# Fitting a helical minibinder to a TetR-type protein

How does a binder hold on to a surface made largely of small side chains? This site, on an HTH TetR-type domain-containing protein from the Terrabacteria group, spans the end of a helix and the loops nearby. It offers mostly alanine, proline, threonine, valine and glycine, along with a histidine and a few acidic residues. Facing it is a minibinder of 63 residues.

Target sequence: MPRKPDPTLKPAILEKVTEHLLDTKLEDVSVRSLGRVLGTSAYPIVYHFGTREALIQAVVDHLAETVTAADLDPASDHAALTDWLVTTFGGLDHPERALAARLTFELGSVEALDGHRHQHAAHRCRVETITAWVVAHGTPPDDAELLAQDAVLAARGAQWGSLVDPEHTDVDAALRAVADELAASTGAVRA

Starting binder sequence: SERAKEVADYLFRFYYRRAEEEVAANPGRSEEERRELFRRLMRRAGRVIERAVRRVERAERAA

Modelled complex:
Amino acid sequence: MPRKPDPTLKPAILEKVTEHLLDTKLEDVSVRSLGRVLGTSAYPIVYHFGTREALIQAVVDHLAETVTAADLDPASDHAALTDWLVTTFGGLDHPERALAARLTFELGSVEALDGHRHQHAAHRCRVETITAWVVAHGTPPDDAELLAQDAVLAARGAQWGSLVDPEHTDVDAALRAVADELAASTGAVRA
Amino acid sequence: SERAKEVADYLFRFYYRRAEEEVAANPGRSEEERRELFRRLMRRAGRVIERAVRRVERAERAA
């Protein structure tokens, strides 16, 4: 069934593919299988996205728009840092947030072998955001970056725990502890 | 001090990039309105930078 491209269809495809991924492994998704899910041929998918890889990246970008926290103001207080961490990495009882976390691992673990740097760029963005906060609270940039790297690694570890050991993992509590440790390192004291 | 300069330089570059991005996100504004927005954002950044520098300097005196 040949269909002319329609920009309004691209968002509908993204929404349906995102919904499909909630209960389907990334490795089991193909352009053909998505055609069946969408109730259409592969043509609209190929037309809008070109490749399976481009479609999956578009889903990742779509999720980021939906679940990403607002920018963290480097001058903000301990509570704002905590809220940013929990919004950015936590709330994994919400299906789209859990999917975003899962895709980070499914895509990130093989990214370098595929010659991609999308998850690397996202990781650096998170490190830079926390670094700016720590620097604004009086820690020199090189030290601040080490603290920020540790914080992001701990946040990702908490997400991993939620995916593989949900009964014993309280992601949001772990993220609050990360925020507390960052604040303590800058001399900020939690009330 | 060298540490205070590092903090100031880092935050200046951070806020400068952020201000450029915010101005770019408002394409319907006149050139003068965009320049005023940029100036306003950088004045706020200056206050944040000054406070961060003072924190570093206090820590150095306490050492």
């Amino acid at each position: 069934m040949p269909r002319k491209p329609d920009p309004t269809l691209k968002p509908a495809i993204l929404e349906k593919v995102t919904e499909h991924l909630l209960d389907t492994k990334l490795e089991d998704v193909s352009v053909r299988s998505l055609g069946r899910v969408l109730g259409t041929s592969a043509y609209p998918i190929v037309y809008h996205f070109g490749t399976r890889e481009a479609l999956i990246q578009a889903v990742v970008d779509h999720l980021a728009e939906t679940v990403t926290a607002a920018d963290l103001d480097p001058a903000s207080d301990h509570a704002a840092l905590t809220d940013w961490l929990v919004t950015t990495f936590g709330g994994l009882d919400h299906p789209e947030r859990a999917l975003a976390a899962r895709l980070t691992f499914e895509l990130g673990s093989v990214e370098a072998l595929d010659g991609h740097r999308h998850q690397h760029a996202a990781h650096r963005c998170r490190v830079e955001t926390i670094t700016a906060w720590v620097v604004a609270h009086g820690t020199p940039p090189d030290d601040a970056e080490l603290l920020a790297q540790d914080a992001v690694l701990a946040a990702r570890g908490a997400q991993w725990g939620s995916l593989v050991d949900p009964e014993h993992t309280d992601v949001d509590a772990a993220l609050r502890a990360v925020a507390d440790e960052l604040a303590a390192s800058t001399g900020a004291v939690r009330a | 001090s060298e540490r205070a300069k590092e903090v100031a330089d880092y935050l200046f570059r951070f806020y400068y990039r952020r201000a450029e991005e915010e101005v770019a996100a408002n394409p319907g504004r006149s050139e003068e309105e965009r320049r005023e927005l940029f100036r306003r954002l950088m004045r706020r950044a200056g206050r944040v930078i000054e406070r961060a520098v003072r924190r570093v300097e206090r820590a150095e005196r306490a050492a």

All structures and outcomes here are computed predictions, and none has been tested in the laboratory.

At the start, the binder's first helix lays Val7, Tyr10 and Leu11 against target Val135, with Phe14 and Tyr15 on target Pro74. Its second helix meets target Asp73, Ala75 and the stretch from Ala136 to Gly138. Each variant is made from, and compared with, the parent sequence, meaning the best design so far.

## R3Y

What happens to predicted binding with R3Y is that it goes up. Binder position 3, near the start of the first helix, rests against target Pro140 as either arginine or tyrosine. Aromatic rings often sit well on proline, which may help, though the unchanged contact does not establish a reason. R3Y is carried forward.

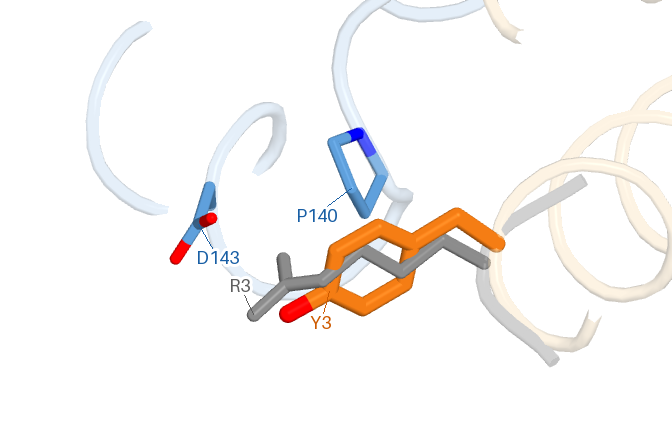
R3Y, with the old side chain in gray, the new one in orange, and target Pro140 and Asp143 in blue. Dashes in these pictures mark polar contacts in a single prediction; the description keeps to bonds found in a majority of the models.

## F14M/R47E

My read on F14M/R47E is a probable gain in predicted affinity. In the binder's first helix, Phe14 lies against target Pro74 and Ala132, whereas Met14 lies against Glu128 and Ala132. Position 47, in the second helix, has no lasting contact with either charge.

The binder also shifts. Its Tyr3 now meets target Gly138 and hydrogen-bonds to the backbone of Val135 and Thr139, while its Leu11 leaves target Val135 and Ala136 and its Val48 leaves target Ala75. Flexible methionine may permit this new seating, but neither edit is tested alone. Both join the parent sequence.

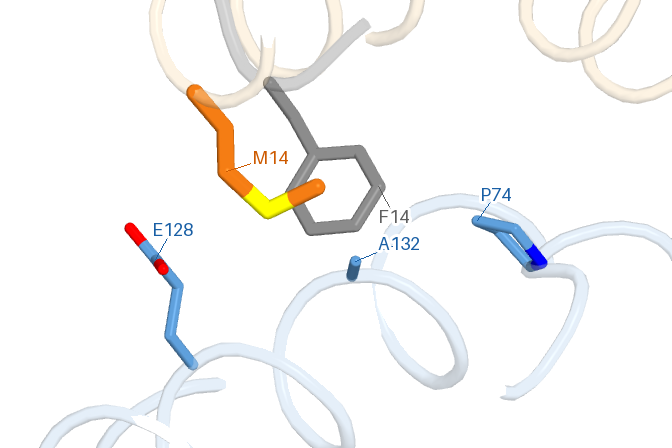
F14M beside target Pro74, Glu128 and Ala132.

## R18I

The binder bearing R18I is predicted to engage the target far less tightly than the parent sequence does. Arg18, on the binder's first helix, forms a salt bridge with target Glu128 and a hydrogen bond to Thr129. Isoleucine can do neither and only grazes Glu128. Binder Tyr10 also loses target Ala132, and binder Leu11 loses target Pro74, suggesting that the polar anchor steadies nearby packing. Arg18 stays.

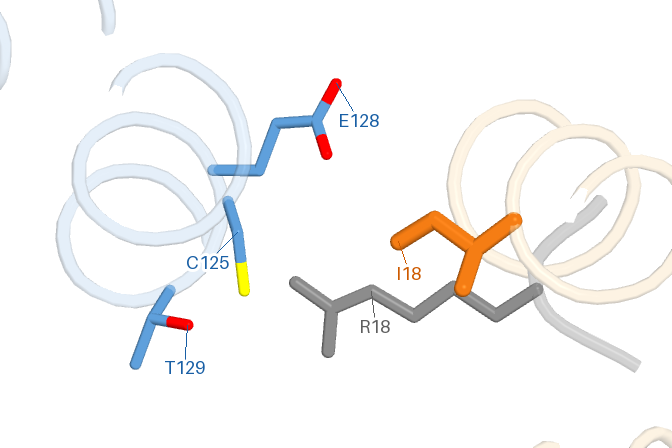
R18I with target Cys125, Glu128 and Thr129.

## Y3R

Going by the model, Y3R appears to be neutral. Arginine keeps contact with target Gly138 and Pro140, and replaces tyrosine's hydrogen bonds with a bond to the Gly138 backbone, which may compensate. Binder Val56 slips off target Ala136. Tyrosine beats arginine in the starting design yet only ties here, so an edit's worth can depend on its background. The parent sequence keeps Tyr3.

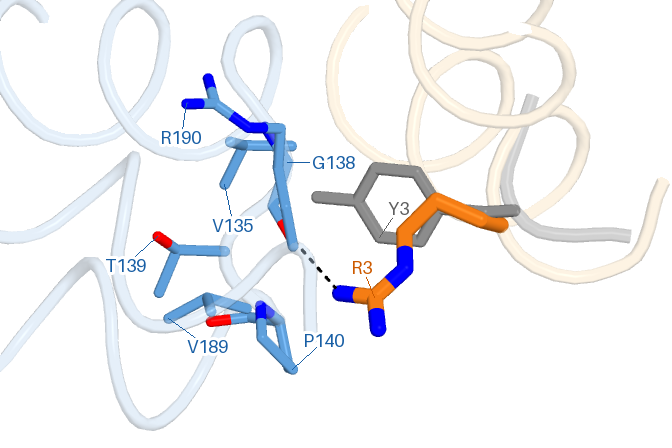
Y3R near target Val135, Gly138, Thr139 and Pro140.

## Y3L

With Y3L, the computed affinity of the binder for the target falls. Leucine touches target Gly138 but loses Pro140, and its hydrocarbon side chain cannot hydrogen-bond to the backbone of Val135 or Thr139. A new contact between binder Ala52 and target Ala136 apparently fails to make up the difference. The edit is dropped.

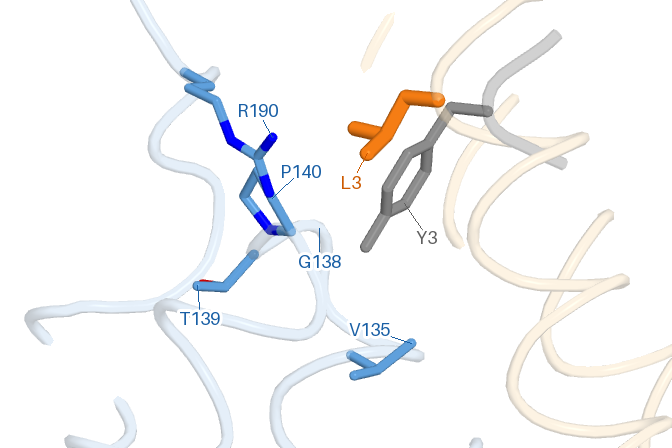
Y3L with target Val135, Gly138, Thr139 and Pro140.

## V7I

Predicted affinity with V7I is compromised. At this first-helix position, valine and isoleucine both sit against target Val135, so the contacts do not explain the loss. There may simply be little room for an extra carbon. The binder retains Val7.

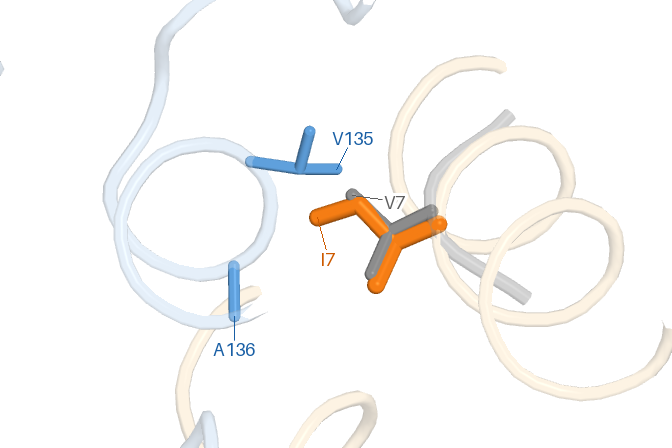
V7I opposite target Val135 and Ala136.

## V56T

With V56T, modelled binding goes up. Val56, on the binder's second helix, leans on target Ala136. Threonine, similar in shape but with a hydroxyl replacing a methyl, only brushes it, while binder Val7 gains contact with that same alanine. A small polar group may suit the end of the target helix, where backbone carbonyls tend to be exposed. V56T is carried forward.

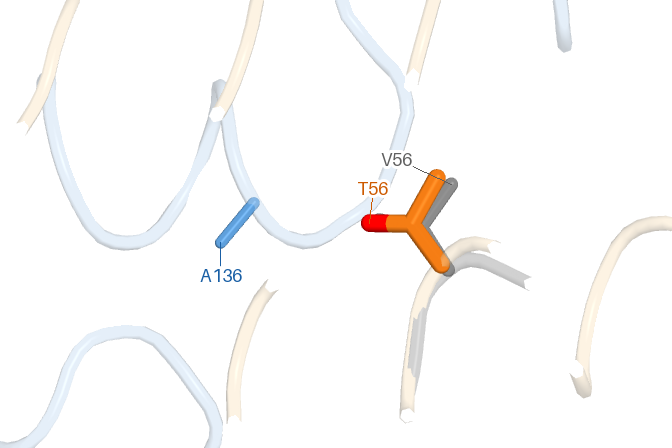
V56T next to target Ala136.

## R44W/R55A

I read R44W/R55A as a large loss in predicted affinity. Both edits lie in the binder's second helix. Arg44 has no persistent partner in the parent sequence, and tryptophan merely skims target Asp71. Binder Arg55 lies along target Ala75 and His137 and hydrogen-bonds to the histidine, all of which alanine gives up. That makes R55A the likelier culprit, although the pair cannot prove it. Neither edit is kept.

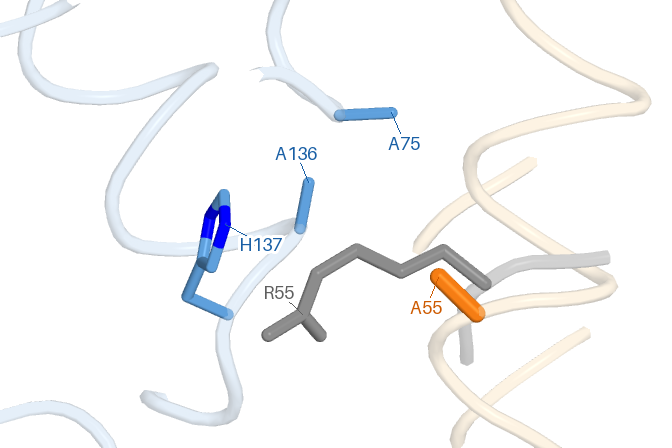
R55A with target Ala75, Ala136 and His137.

## Y16R

The binder bearing Y16R is expected to hold the target about as tightly as the parent sequence does. Although position 16 is on the binder's first helix, neither side chain makes sustained contact with the target, which probably explains why so different a residue is tolerated. Tyr16 remains.

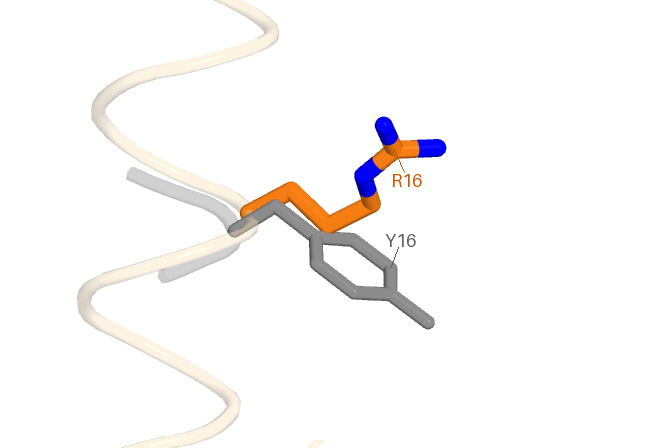
Y16R, with no target residue close enough to be drawn.

## Y3Q

In the predictions, Y3Q appears to make little difference. Glutamine keeps target Pro140 but trades tyrosine's other partners for Val189 and Arg190, hydrogen-bonding to the backbone of the latter. The binder moves: its Glu6 forms a salt bridge with target Arg190, its Val7 leaves target Ala136, and its Leu11 slides from target Pro74 and Ala132 to Val135 and Ala136. Gains and losses seem to balance, and Tyr3 stays.

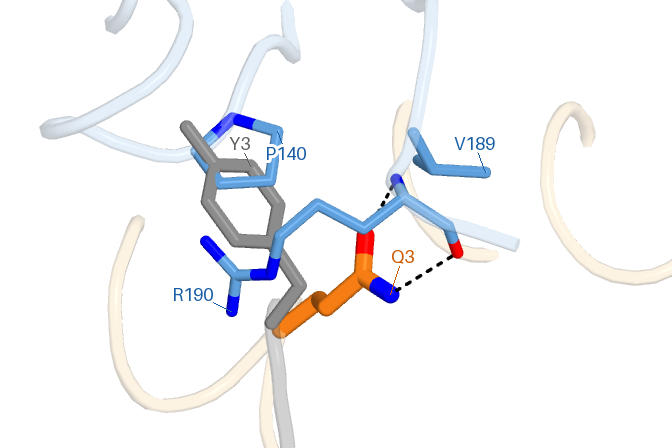
Y3Q near target Pro140, Val189 and Arg190, with the old binder laid onto the new pose.

## V48L

With V48L, predicted affinity rises. This second-helix position exchanges contact with target Pro74 for contact with the neighbouring Asp73. Leucine reaches farther than valine and is generally more comfortable in a helix, and either property could contribute. V48L enters the parent sequence.

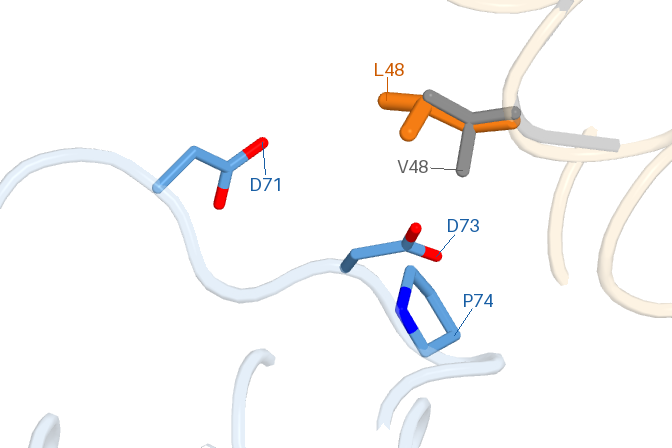
V48L beside target Asp71, Asp73 and Pro74.

## M14Y

Computed affinity with M14Y is severely compromised. Tyrosine keeps methionine's partners, target Glu128 and Ala132, and adds Pro74, but the binder changes position. Its Leu11 gains target Val135 and Ala136 and its Tyr15 gains target Pro74, while its Tyr3 loses target Gly138 and the backbone bonds to Val135 and Thr139.

This largely reverses the rearrangement seen with F14M/R47E, suggesting that a ring at position 14 keeps binder Tyr3 from its hydrogen bonds. Added packing in one place can be costly in another. Met14 stays.

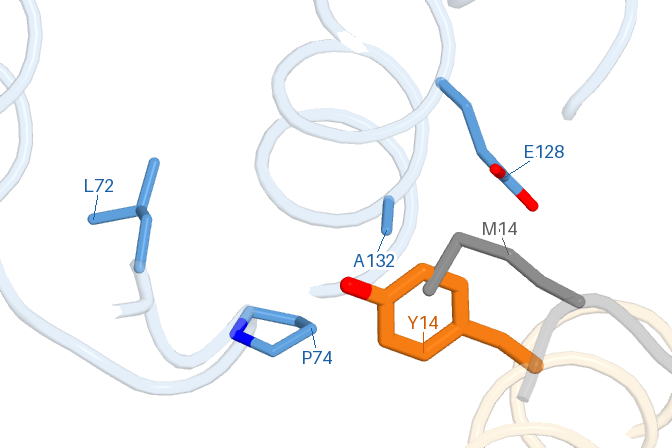
M14Y among target Leu72, Pro74, Glu128 and Ala132.

## R17V

Modelled binding goes down sharply with R17V. Arg17, on the binder's first helix, forms a salt bridge with target Glu128, whereas the short, uncharged valine finds no stable partner. The binder resettles, and its Tyr3 loses target Gly138, Pro140 and the bond to Val135. Binder Met14, Arg18 and Arg44 pick up interactions with target Thr131, Glu128 and Asp71, respectively, but these seem a poor substitute. The edit is discarded.

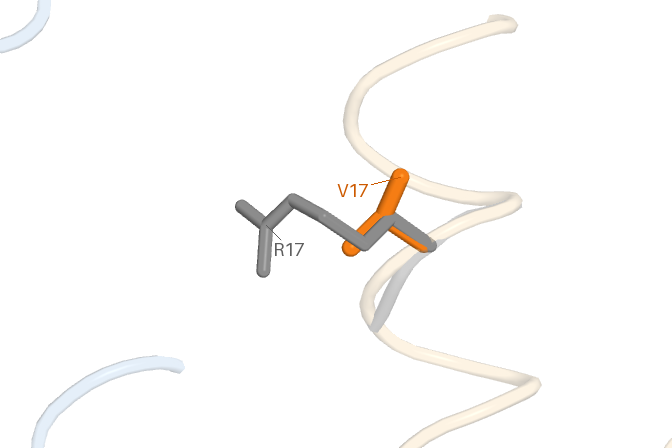
R17V, with the old binder laid onto the new pose and no target residue near enough to be drawn.

## L11F

My read on L11F is a steep loss in predicted affinity. Leu11, on the binder's first helix, nestles against target Pro74 and Ala132. With phenylalanine, the binder cannot be placed reliably, so no new contacts can be described. The rigid ring may be too bulky for this spot, though that is conjecture. Leu11 is retained.

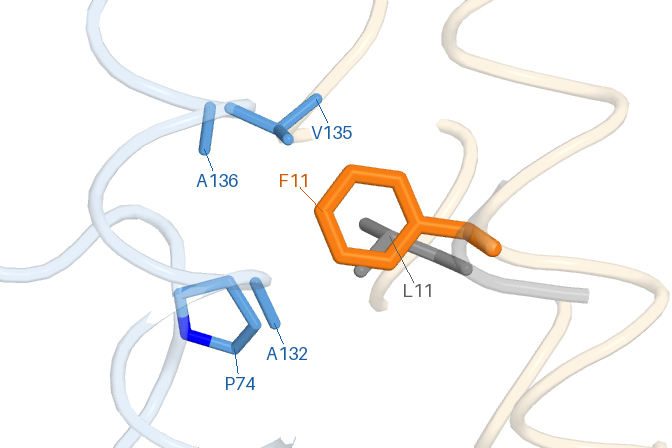
L11F with target Pro74, Ala132, Val135 and Ala136.

## Y3N/R55T

The binder bearing Y3N/R55T is predicted to grip the target much less tightly than the parent sequence does. Asparagine at position 3 keeps none of tyrosine's contacts, perhaps because it is too short. Threonine at 55 still touches target Ala75 but loses both packing and hydrogen bonding to His137. Each binder helix gives something up, so the blame cannot be apportioned. Both edits are dropped.

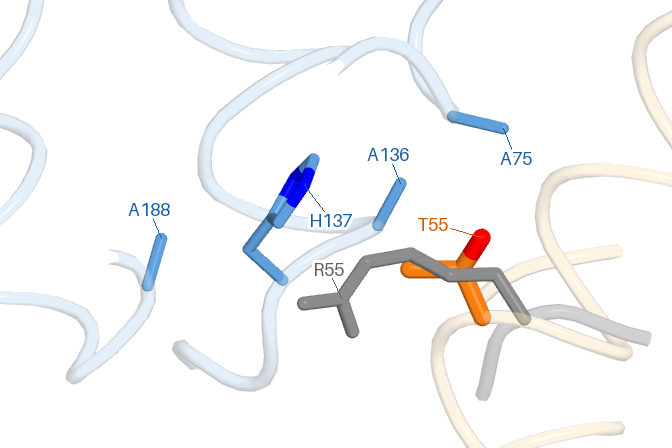
R55T near target Ala75, Ala136, His137 and Ala188.

## Y3F

According to the model, Y3F appears to weaken binding. The edit removes only the tyrosine hydroxyl. The ring still finds target Gly138, Thr139, Pro140 and Arg190, but the backbone hydrogen bonds vanish, as does a salt bridge between binder Arg18 and target Asp71. This is the most direct sign that the hydroxyl itself matters. Tyr3 stays.

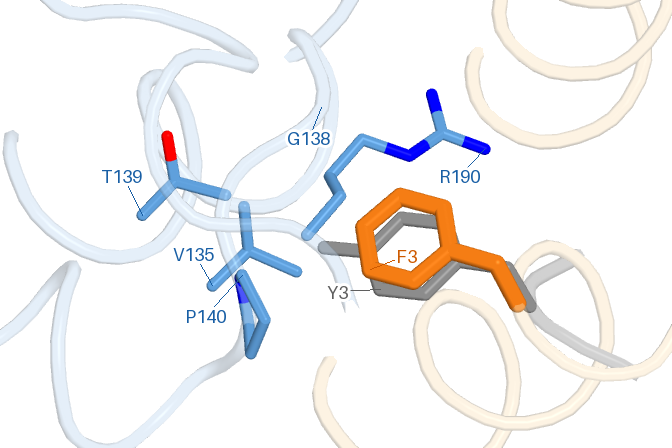
Y3F beside target Val135, Gly138, Thr139, Pro140 and Arg190.

## Y3I/Y15W

Predicted affinity with Y3I/Y15W is badly compromised. Isoleucine lacks the hydroxyl that ties binder Tyr3 to the target backbone. Farther along the first helix, tryptophan enlarges a side chain that only lightly touches target Asp71, Leu72 and Pro74. No trustworthy bound arrangement emerges, and either edit or both could be responsible. Neither is adopted.

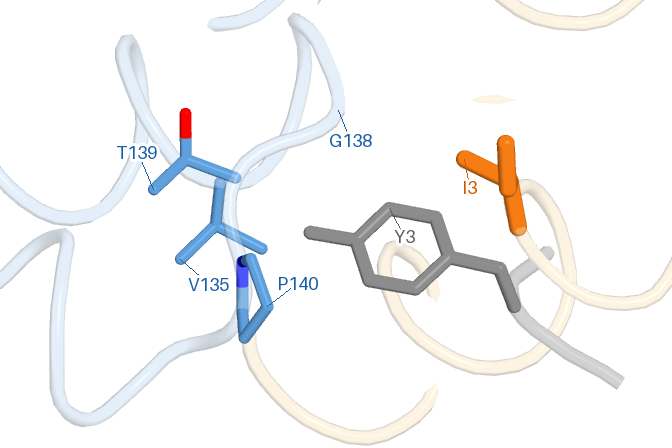
Y3I with target Val135, Gly138, Thr139 and Pro140.

## Y3L revisited

With Y3L on the present parent sequence, computed affinity falls a long way. Leucine again forfeits the backbone hydrogen bonds, this time touching only target Pro140. Binder Ala52 gains target Ala136 as binder Val7 loses it, and binder Arg55 loses target Ala75 and its hydrogen bond to His137. This wider disruption may explain why the edit costs more than before. It is not kept.

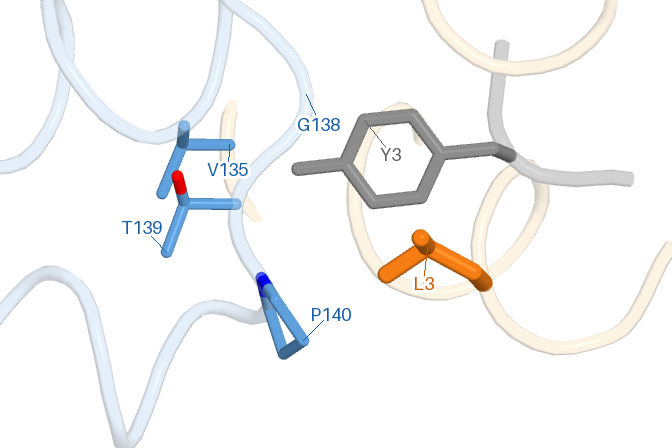
Y3L near target Val135, Gly138, Thr139 and Pro140.

## The resulting design

The best design is R3Y/F14M/R47E/V48L/V56T. It is predicted to bind far better than the starting design, and its interface is modelled with confidence.

Final binder sequence: SEYAKEVADYLFRMYYRRAEEEVAANPGRSEEERRELFRRLMRRAGELIERAVRRTERAERAA

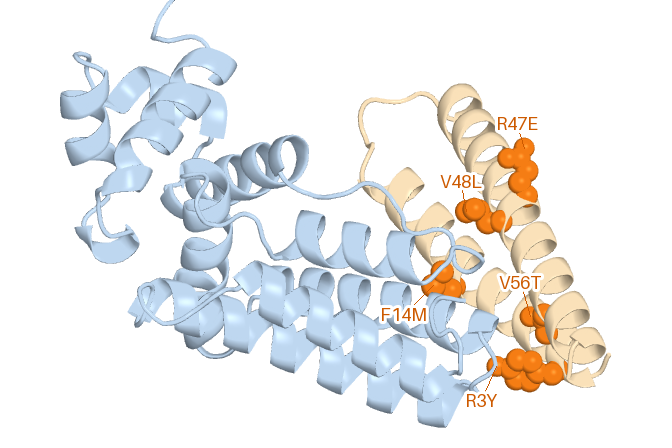
The whole final complex, with the target in pale blue, the binder in pale orange and the side chains that differ from the start as orange spheres.

## What this target wants from a binder

At binder position 3, the predictions favor a side chain that can reach the target backbone and hydrogen-bond to it. Tyrosine does so at Val135 and Thr139. Arginine and glutamine use other backbone sites and can match it in some backgrounds, whereas leucine and phenylalanine fall short.

In the middle of the interface, they favor nonpolar side chains of modest size. Binder Val7, Leu11 and Met14, together with the unedited Tyr10, cover the patch around target Pro74, Ala132, Val135 and Ala136. The acidic edge appears to call for long, positive side chains: binder Arg17 and Arg18 both pair with target Glu128, and Arg18 also reaches target Asp71, Thr129 and the backbone of Cys125.

On the binder's second helix, the favored design sets Leu48 and the salt-bridging Arg51 against target Asp73. Its Arg55 hydrogen-bonds to target His137, and in the final model its small, polar Thr56 bonds to the backbone of target Ala136.

The predictions argue against isoleucine at binder position 7, phenylalanine at 11, tyrosine at 14, and branched hydrocarbons in place of Arg17 or Arg18. Shortening Arg55 also looks unfavorable, although that evidence comes only from paired edits.